# Refining a helical minibinder against an SLH domain-containing protein

The target was an SLH domain-containing protein from Clostridia, possibly a single domain of it: MKKILLCIMTGLLLIGTTACSEKTTKPQPPQPQTAGALPQDMAPMTEPIDSLVRCMLEDNKAYDPTDPAFFWTGLYYFLGEYGSLNPLVTETEDGKLKVPRKVAQEYAIALFANYEDLLPLPEGLSASITYDEDLEAYLLGQGDRGLTETLLSDYEETENTYSVTAKLVSTMEDKEVLGEWVVKMQKNAFADSIEEPKYFYSITSVTPVNGMVLPPQSVSAVYNGLSDNHTVEVTLEDGTIQAFQFYDSTVSEKLHSLNEGDAFSFLYFTDDKTGALTILEVD

The starting design was a three-helix minibinder of 87 residues: MRAILESIFKYLIFELYRLLRKARFNRKIREEIKELLEEVIEARARFRAHRDDDDEYNRAVLRELLFWLRMVRKIQAAIAREGERRQ

Here is the predicted structure of the unmutated complex.
Amino acid sequence: MKKILLCIMTGLLLIGTTACSEKTTKPQPPQPQTAGALPQDMAPMTEPIDSLVRCMLEDNKAYDPTDPAFFWTGLYYFLGEYGSLNPLVTETEDGKLKVPRKVAQEYAIALFANYEDLLPLPEGLSASITYDEDLEAYLLGQGDRGLTETLLSDYEETENTYSVTAKLVSTMEDKEVLGEWVVKMQKNAFADSIEEPKYFYSITSVTPVNGMVLPPQSVSAVYNGLSDNHTVEVTLEDGTIQAFQFYDSTVSEKLHSLNEGDAFSFLYFTDDKTGALTILEVD
Amino acid sequence: MRAILESIFKYLIFELYRLLRKARFNRKIREEIKELLEEVIEARARFRAHRDDDDEYNRAVLRELLFWLRMVRKIQAAIAREGERRQ
């Protein structure tokens, strides 16, 4: 790489700017990629991006700024986790954040490029966030950052569209990637009208890259018999004949106690890569 | 068998992180989740370090995973009850 670029990324400051001049060598067979430098004024966008991917992970939802529940849940995460860094945000005696309406608008603008105004607070959030008309402020509990961090990479720019990849990563020793999203942004249309703006971009979309891990599922079925030491055949309620694997000795004992035609229920897991079905527990 | 064990570890870790966020108003539940998460992560590291495809070992790992799955279900239920009380 012949570029002499200073790369400043929030959460990646350990990747120093000492990479002045002409470091071009990378281990290539497993890693043939070079990320573009993140603009310096984009670094604060790590905060709203982090808040959105956490919100989306909790509810397994698509980015939808027109849904008041999504709009306010995302904004609630952002204000709760990062709002105390804003000098206009204060703390009440009972430990809540007091967020002026104007600050909430600035933060919403960073999260949602289609921002027009703050949506009504949905009833589902009334225990978490309220609006005080006399104070002209939102009152909410402070957020917990948890044991994760969001890392940005793969910066790309076309005309007025900016793209990064966001990975939500465990801060524990495993460094597990909990999710990965492509985040698209545009310049913040309201930056010139905000006094001392912090966020110079607005998010236009957040799209997951990887598939979901399915939770264990319960089902009722009719026992048909064992195909081998680790495979049982059943008839599901919809009439489908389905094979399931099993490995647990308690499960094995219960399956061996059944007779053909017996109704039973069980908990199974679906392998997210292969689709293989494994019985975990028999009721 | 090792593939399904990896997938169950992945689910447990994902779900525990998700539950940690949902339990943000209950310190006792959050501490319980953090302890369980540390145990699961350490167990996965040991599982990955064990290079032999040993059936007896894999079955022992599965029994640990089933225990943690039951703990997760109890935590899920506790969080749901907390949500009902706050309404």
């Amino acid at each position: 790489m012949k570029k002499i670029l200073l790369c400043i990324m929030t959460g990646l400051l350990l990747i120093g700017t000492t990479a002045c001049s002409e470091k071009t060598t990378k281990p290539q067979p497993p890693q043939p990629q070079t990320a573009g430098a993140l603009p310096q004024d984009m670094a604060p966008m790590t905060e709203p991006i982090d808040s959105l991917v956490r919100c989306m992970l909790e509810d397994n939802k698509a980015y939808d700024p027109t849904d008041p529940a999504f709009f306010w849940t995302g904004l609630y995460y952002f204000l709760g986790e990062y709002g105390s860094l804003n000098p206009l945000v204060t703390e009440t005696e009972d430990g809540k954040l007091k967020v002026p309406r104007k600050v909430a608008q600035e933060y919403a603008i960073a999260l949602f490029a289609n921002y027009e105004d703050l949506l009504p607070l949905p009833e589902g959030l009334s225990a978490s966030i309220t609006y005080d008309e006399d104070l002209e402020a939102y009152l909410l509990g402070q957020g917990d950052r948890g044991l994760t961090e969001t890392l940005l990479s793969d910066y790309e720019e076309t005309e007025n569209t900016y793209s990064v990849t966001a990975k939500l990563v465990s801060t524990m020793e495993d460094k597990e990637v909990l999710g990965e999203w492509v985040v698209k942004m545009q310049k913040n249309a309201f930056a010139d009208s905000i006094e001392e703006p912090k966020y110079f971009y607005s998010i236009t979309s957040v799209t997951p890259v990887n598939g979901m891990v399915l939770p264990p599922q319960s089902v009722s079925a009719v026992y048909n018999g064992l195909s081998d030491n680790h495979t049982v055949e059943v008839t599901l309620e919809d009439g489908t004949i389905q094979a399931f694997q099993f490995y647990d000795s308690t499960v094995s004992e219960k399956l061996h106690s059944l007779n053909e035609g017996d109704a039973f229920s069980f908990l199974y897991f679906t392998d997210d890569k292969t689709g293989a079905l494994t019985i975990l527990e028999v009721d | 068998m090792r593939a399904i064990l990896e997938s169950i570890f992945k689910y447990l870790i994902f779900e525990l992180y998700r539950l940690l966020r949902k339990a943000r108003f209950n310190r006792k539940i959050r501490e319980e989740i953090k302890e369980l998460l540390e145990e699961v992560i350490e167990a996965r590291a040991r599982f990955r370090a064990h290079r032999d495809d040993d059936d007896e070992y894999n079955r022992a790992v599965l029994r640990e995973l089933l225990f943690w799955l039951r703990m997760v279900r109890k935590i899920q239920a506790a969080i749901a009850r907390e949500g009902e009380r706050r309404q």

The site included a hydrophobic patch around the target's Tyr247, Phe269 and Leu280, a neighboring loop carrying Val213, Pro215 and Pro216, and a second patch formed by Leu147, Met172 and Leu178. Acidic residues bordered these surfaces. The binder's first helix spanned them, supported by the other two.

All structures and outcomes described here were predicted by computation, and none was tested in the laboratory. Each trial mutated the parent sequence, meaning the best binder found up to that point. Residues numbered above 87 belong to the target, and lower numbers to the binder unless stated otherwise.

## The first helix and its flanking contacts

Trial 1 combined Ser7 to His with Tyr11 to Trp. Both original residues lay against Phe269, with Ser7 also hydrogen bonding to Asp271 and Asp272, and Tyr11 covering Val213, Pro215 and Pro216. In the prediction, the pair seemed highly unfavorable to binding. No reliable bound arrangement emerged, and either larger side chain could have been responsible.

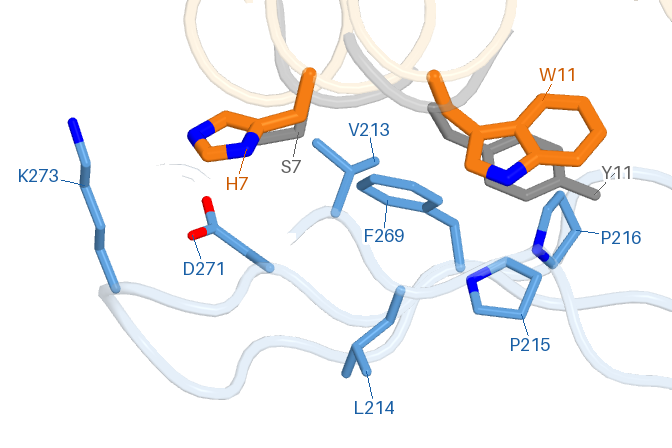
Ser7 to His and Tyr11 to Trp near target Val213, Pro216, Phe269 and Asp271, with old side chains gray, new ones orange and target residues blue. Only one of the repeated predictions is pictured each time, with dashes for its possible hydrogen bonds; the text counts only contacts that most of the models share.

Trial 2 changed Met1 to Leu beside Tyr247, and Leu37 to Ala where helix 2 met Met172. The substitutions were predicted to be roughly neutral for affinity. Leu1 kept its partner, while Ala37 only grazed Leu147. The binder shifted, and new contacts from Lys10 and Tyr17 may have offset the losses.

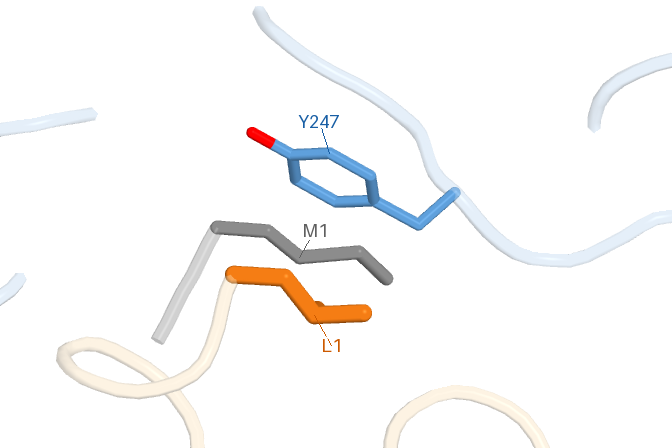
Met1 to Leu beside target Tyr247.

Trial 3 paired Ser7 to His, at Phe269 and the two aspartates, with Arg30 to His, a helix 2 position that skimmed Asp144. This variant's computed binding was far weaker than the parent's, again without a dependable placement. Both failures shared His7, suggesting that a ring did not fit where the small serine hydroxyl had bonded.

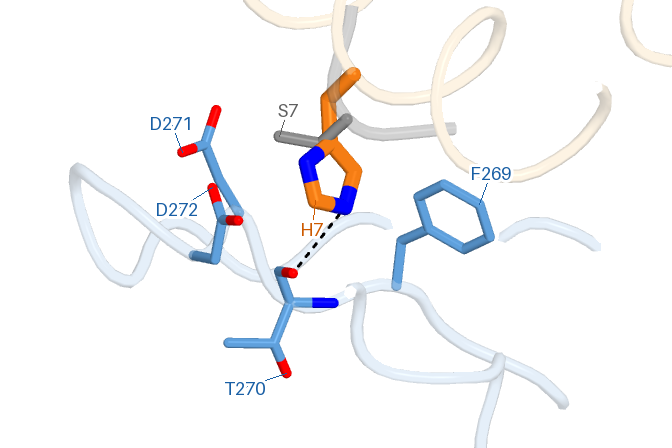
Ser7 to His near target Phe269, Asp271 and Asp272.

Trial 4 introduced Lys10 to Gln and Leu62 to Tyr. Lys10 had touched Val213 and formed a salt bridge with Asp272, while Leu62, in helix 3, rested on Tyr247 and Asp248. The modelled verdict was a large impairment. Gln10 lost the salt bridge, Tyr62 left Tyr247 and bonded to the Leu280 backbone, and Leu66 lost contact with Leu280. Either lost charge pairing or disturbed packing could explain the result.

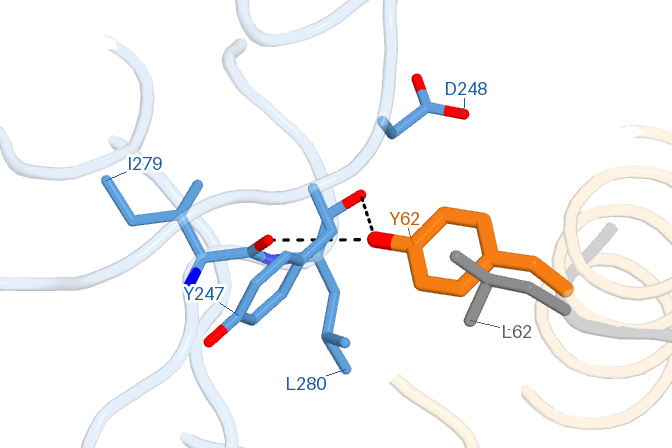
Leu62 to Tyr among target Tyr247, Asp248 and Leu280.

## The patch around Phe269 and Leu280

Trial 5 changed Ile4 to Leu and Ile8 to Leu. Both isoleucines touched Phe269 from helix 1, and Ile4 also met Thr278. Predicted affinity rose, and this variant became the parent sequence. The old contacts persisted, while Leu4 reached Tyr247, Leu8 reached Leu280, and Leu69 settled against Pro216. Leucine branches farther from the backbone than isoleucine, which probably helped the pair fill this patch.

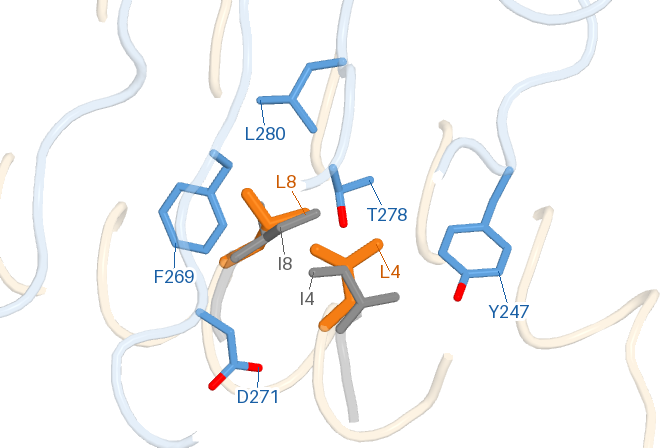
Ile4 to Leu and Ile8 to Leu against target Tyr247, Phe269, Thr278 and Leu280.

Trial 6 combined Tyr11 to Trp, over the proline loop, with Phe25 to Ile, a loop position that brushed the target's Tyr76. The mutations seemed inconsequential for predicted binding and were not kept. Trp11 preserved the tyrosine's contacts, although Leu69 left Pro216 and Ile25 found no lasting partner. Tolerance of tryptophan here further implicated His7 in trial 1.

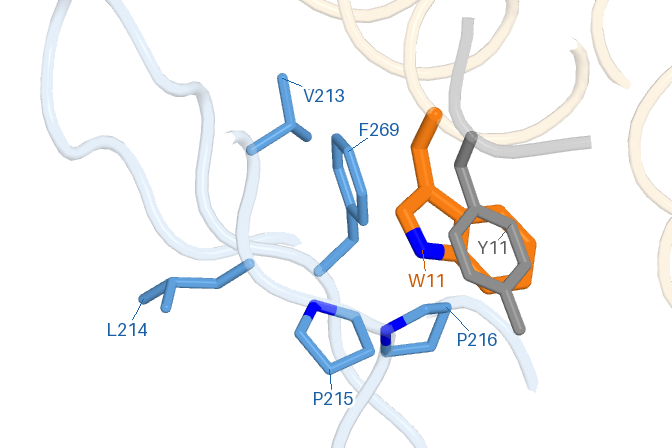
Tyr11 to Trp against target Val213, Pro215, Pro216 and Phe269.

Trial 7 changed Leu4 to Val, amid Tyr247, Phe269 and Thr278, and Phe25 to Leu, near the target's Tyr76. The substitutions reduced predicted affinity. Val4 no longer reached Phe269, and Leu25 made no stable contact. Since losing Phe25 had just been tolerated, the shorter valine was the likelier cause.

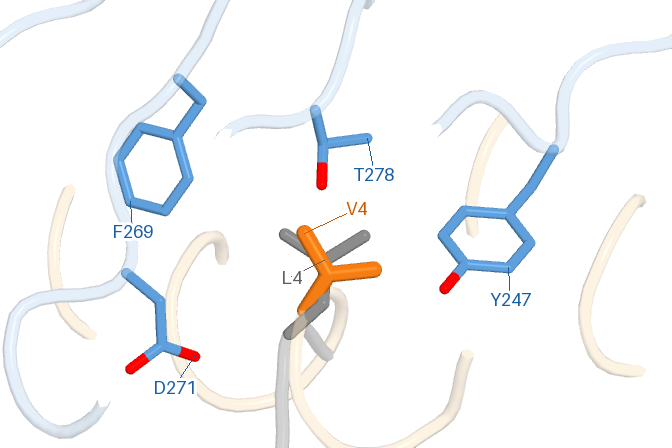
Leu4 to Val near target Tyr247, Phe269 and Thr278.

Trial 8 paired Tyr11 to Ser, at the proline loop, with Leu66 to Ile, where helix 3 met Asp248 and Leu280. Modelled binding was weaker than the parent's. Ile66 kept both partners. Ser11 still touched Phe269 and bonded to the Leu214 backbone, but it gave up Val213 and both prolines, and Ser7 lost its bond to Asp272. New polar contacts apparently could not replace a broad aromatic surface.

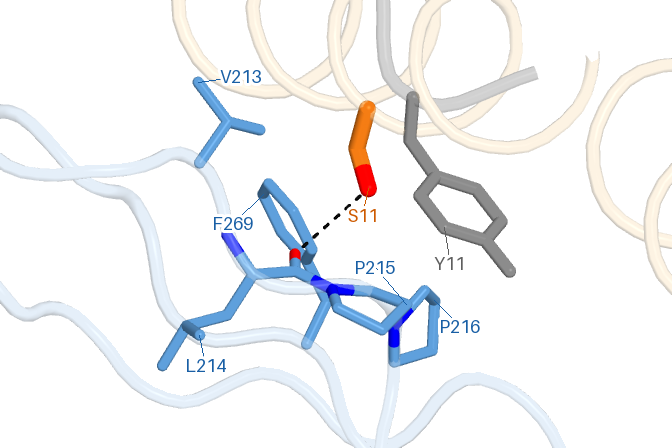
Tyr11 to Ser beside target Leu214, Pro215, Pro216 and Phe269.

Trial 9 introduced Phe25 to Trp, at the edge of the target's Tyr76, and Leu66 to Arg, over Asp248 and Leu280. The prediction was a probable impairment. Trp25 held no steady contact. Arg66 gained a salt bridge to Asp248 and a hydrogen bond to the Leu280 backbone, but it lost the nonpolar packing on Leu280, which may have been worth more.

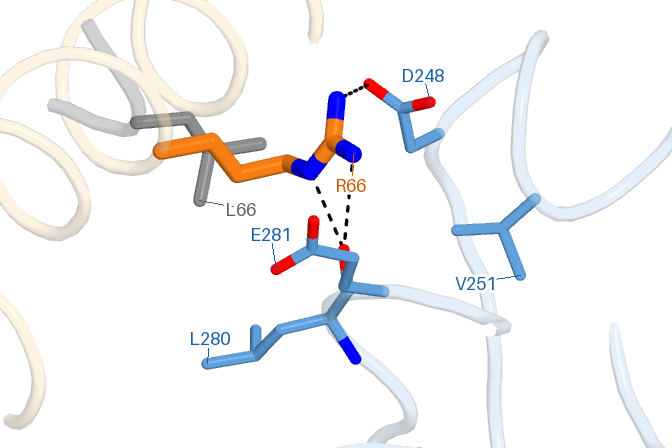
Leu66 to Arg near target Asp248, Leu280 and Glu281.

## The surface around Leu178

Trial 10 changed Phe14 to Ile and Arg24 to Lys. Phe14, in helix 1, had touched the target's Leu57, Leu178 and Val213, while Arg24, in the following loop, hydrogen bonded to the target's Tyr76. Computed affinity rose, and both mutations entered the parent sequence. Ile14 retained the target's Leu57, Lys24 bonded to the Gln142 backbone, and Arg21 gained a salt bridge with the target's Glu58. The rearranged polar contacts may have helped, but neither mutation was tested alone.

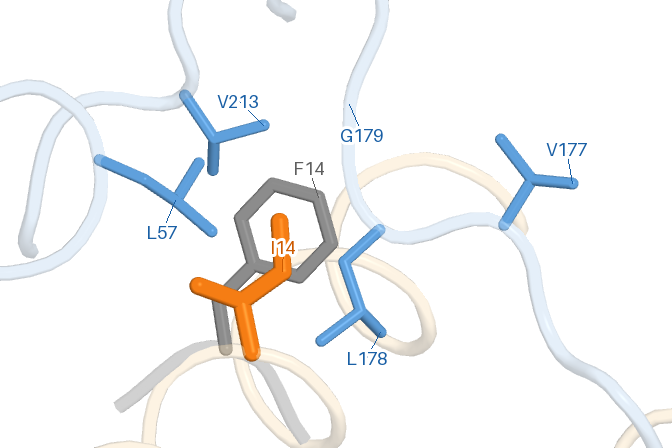
Phe14 to Ile among target Leu57, Leu178 and Val213.

Trial 11 combined Ala3 to Ser with Tyr17 to His, both in helix 1. Ala3 had scarcely reached Asp271, whereas Tyr17 lay among Leu147, Thr148, Met172 and Leu178 and bonded to Ser170. The pair seemed favorable to binding in the model and was carried forward. Ser3 hydrogen bonded to Asp271, and His17 kept every neighbor except Ser170. The gain could have come from the added bond or from a better fit of the smaller ring.

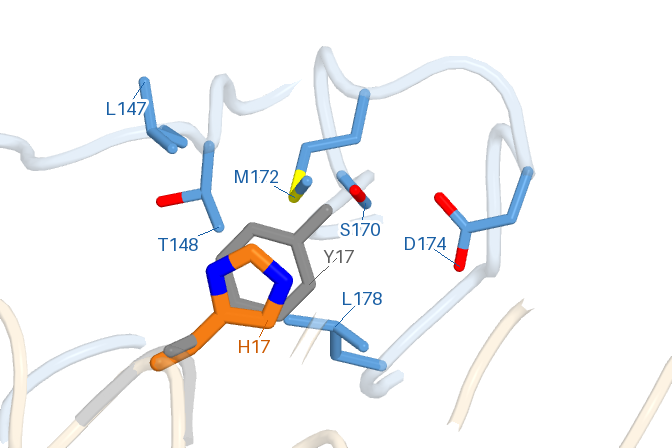
Tyr17 to His among target Leu147, Thr148, Ser170, Met172 and Leu178.

## The acidic border and adjoining packing

Trial 12 changed Ala45 to Lys in helix 2 and Arg59 to Leu in helix 3. Ala45 had no regular partner, and Arg59 only grazed His230 and Tyr247. The substitutions were neutral for predicted affinity and were not retained. Lys45 brushed Glu173 and Leu59 leaned on Tyr247, but Leu62 lost Asp248, perhaps cancelling any benefit.

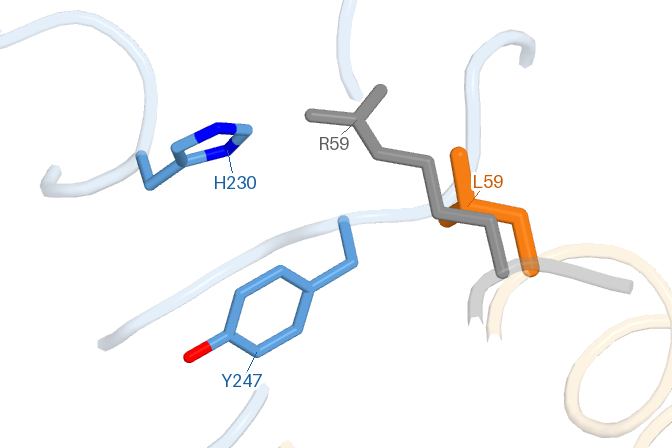
Arg59 to Leu beside target His230 and Tyr247.

Trial 13 introduced Lys24 to Arg, at the Gln142 backbone, and Arg44 to Lys, where helix 2 formed salt bridges with Asp174 and Glu176. Expected binding was on par with the parent sequence, which stayed unchanged. Arg24 kept the backbone bond and added packing against Gln142 and Asp144, while Lys44 paired only with Glu176. Preserving both positive charges may have sufficed.

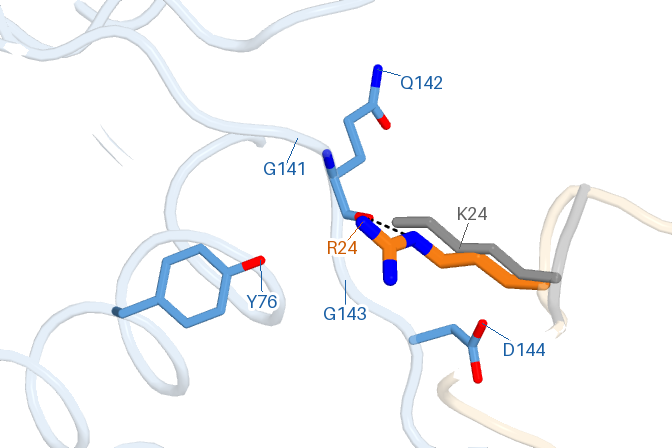
Lys24 to Arg near target Tyr76, Gln142 and Asp144.

Trial 14 paired Ser3 to Ala, at the hydrogen bond to Asp271, with Arg63 to Lys, a helix 3 position in slight contact with Asp248. The prediction was a probable wash, and neither was kept. Ala3 lost the bond, while Lys63 formed a salt bridge with Asp248 and bonded to Thr250. Either Ser3 contributed little or the new contacts compensated for it.

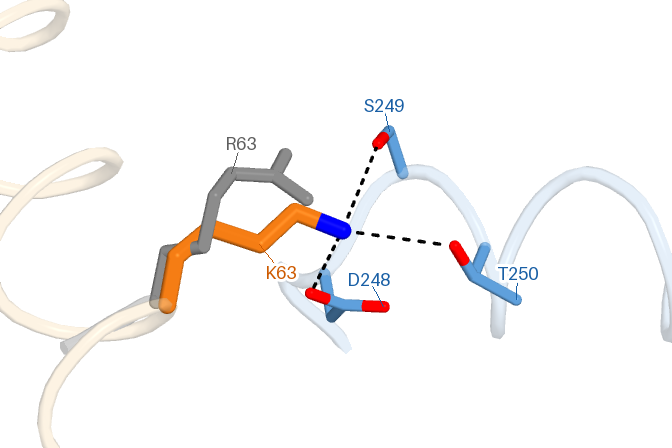
Arg63 to Lys beside target Asp248 and Thr250.

Trial 15 changed Leu8 to Ala, over Phe269 and Leu280, and Leu66 to Ile, over Asp248 and Leu280. Predicted affinity stayed about level, and the parent sequence was retained. Ala8 kept only Phe269, while Ile66 held its partners and added Glu281. Continued coverage of Leu280 from helix 3 may have softened the loss. Tolerance of Ile66 also pointed to Ser11 as the main liability in trial 8.

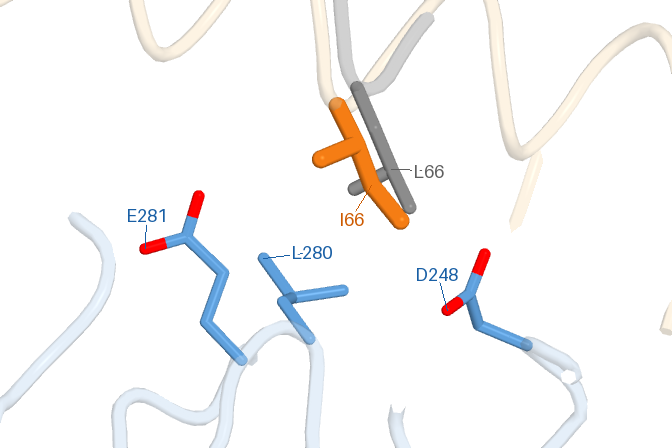
Leu66 to Ile near target Asp248, Leu280 and Glu281.

## The interface as a whole

The best design carried Ala3 to Ser, Ile4 to Leu, Ile8 to Leu, Phe14 to Ile, Tyr17 to His and Arg24 to Lys. Its interface was modelled with confidence, and its predicted binding was far better than that of the starting design.

Its sequence was: MRSLLESLFKYLIIELHRLLRKAKFNRKIREEIKELLEEVIEARARFRAHRDDDDEYNRAVLRELLFWLRMVRKIQAAIAREGERRQ

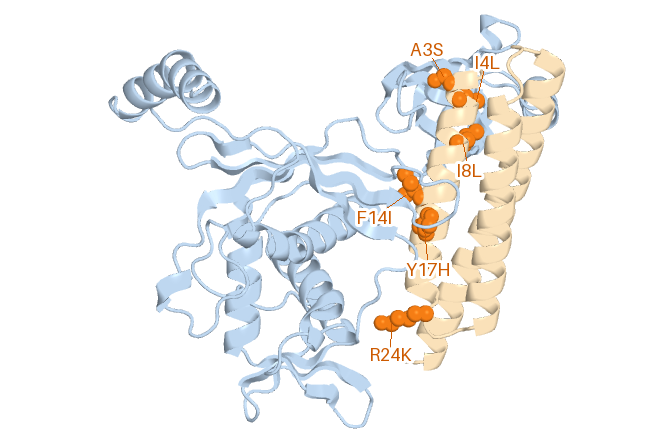
The final complex, with the target pale blue, the binder pale orange and side chains that differ from the start as orange spheres.

The predictions favored a first helix that covered the target's nonpolar surfaces closely. Around Phe269, this meant leucine at position 4, a small serine at 7, an aromatic ring at 11 and, less strictly, leucine at 8. Isoleucine at 14 and histidine at 17 suited the Leu178 surface, although their individual contributions were unresolved. Aliphatic side chains at 62 and 66 supported the interface, while basic residues at 10, 21 and 44 met the acidic border and another at 24 reached the target backbone.

The models argued against histidine at 7 and against shortening the side chains at 4 or 11. With less certainty, they also disfavored removing the charge at 10, or placing tyrosine at 62 or arginine at 66. Added hydrogen bonds and salt bridges did not reliably repay lost hydrophobic packing.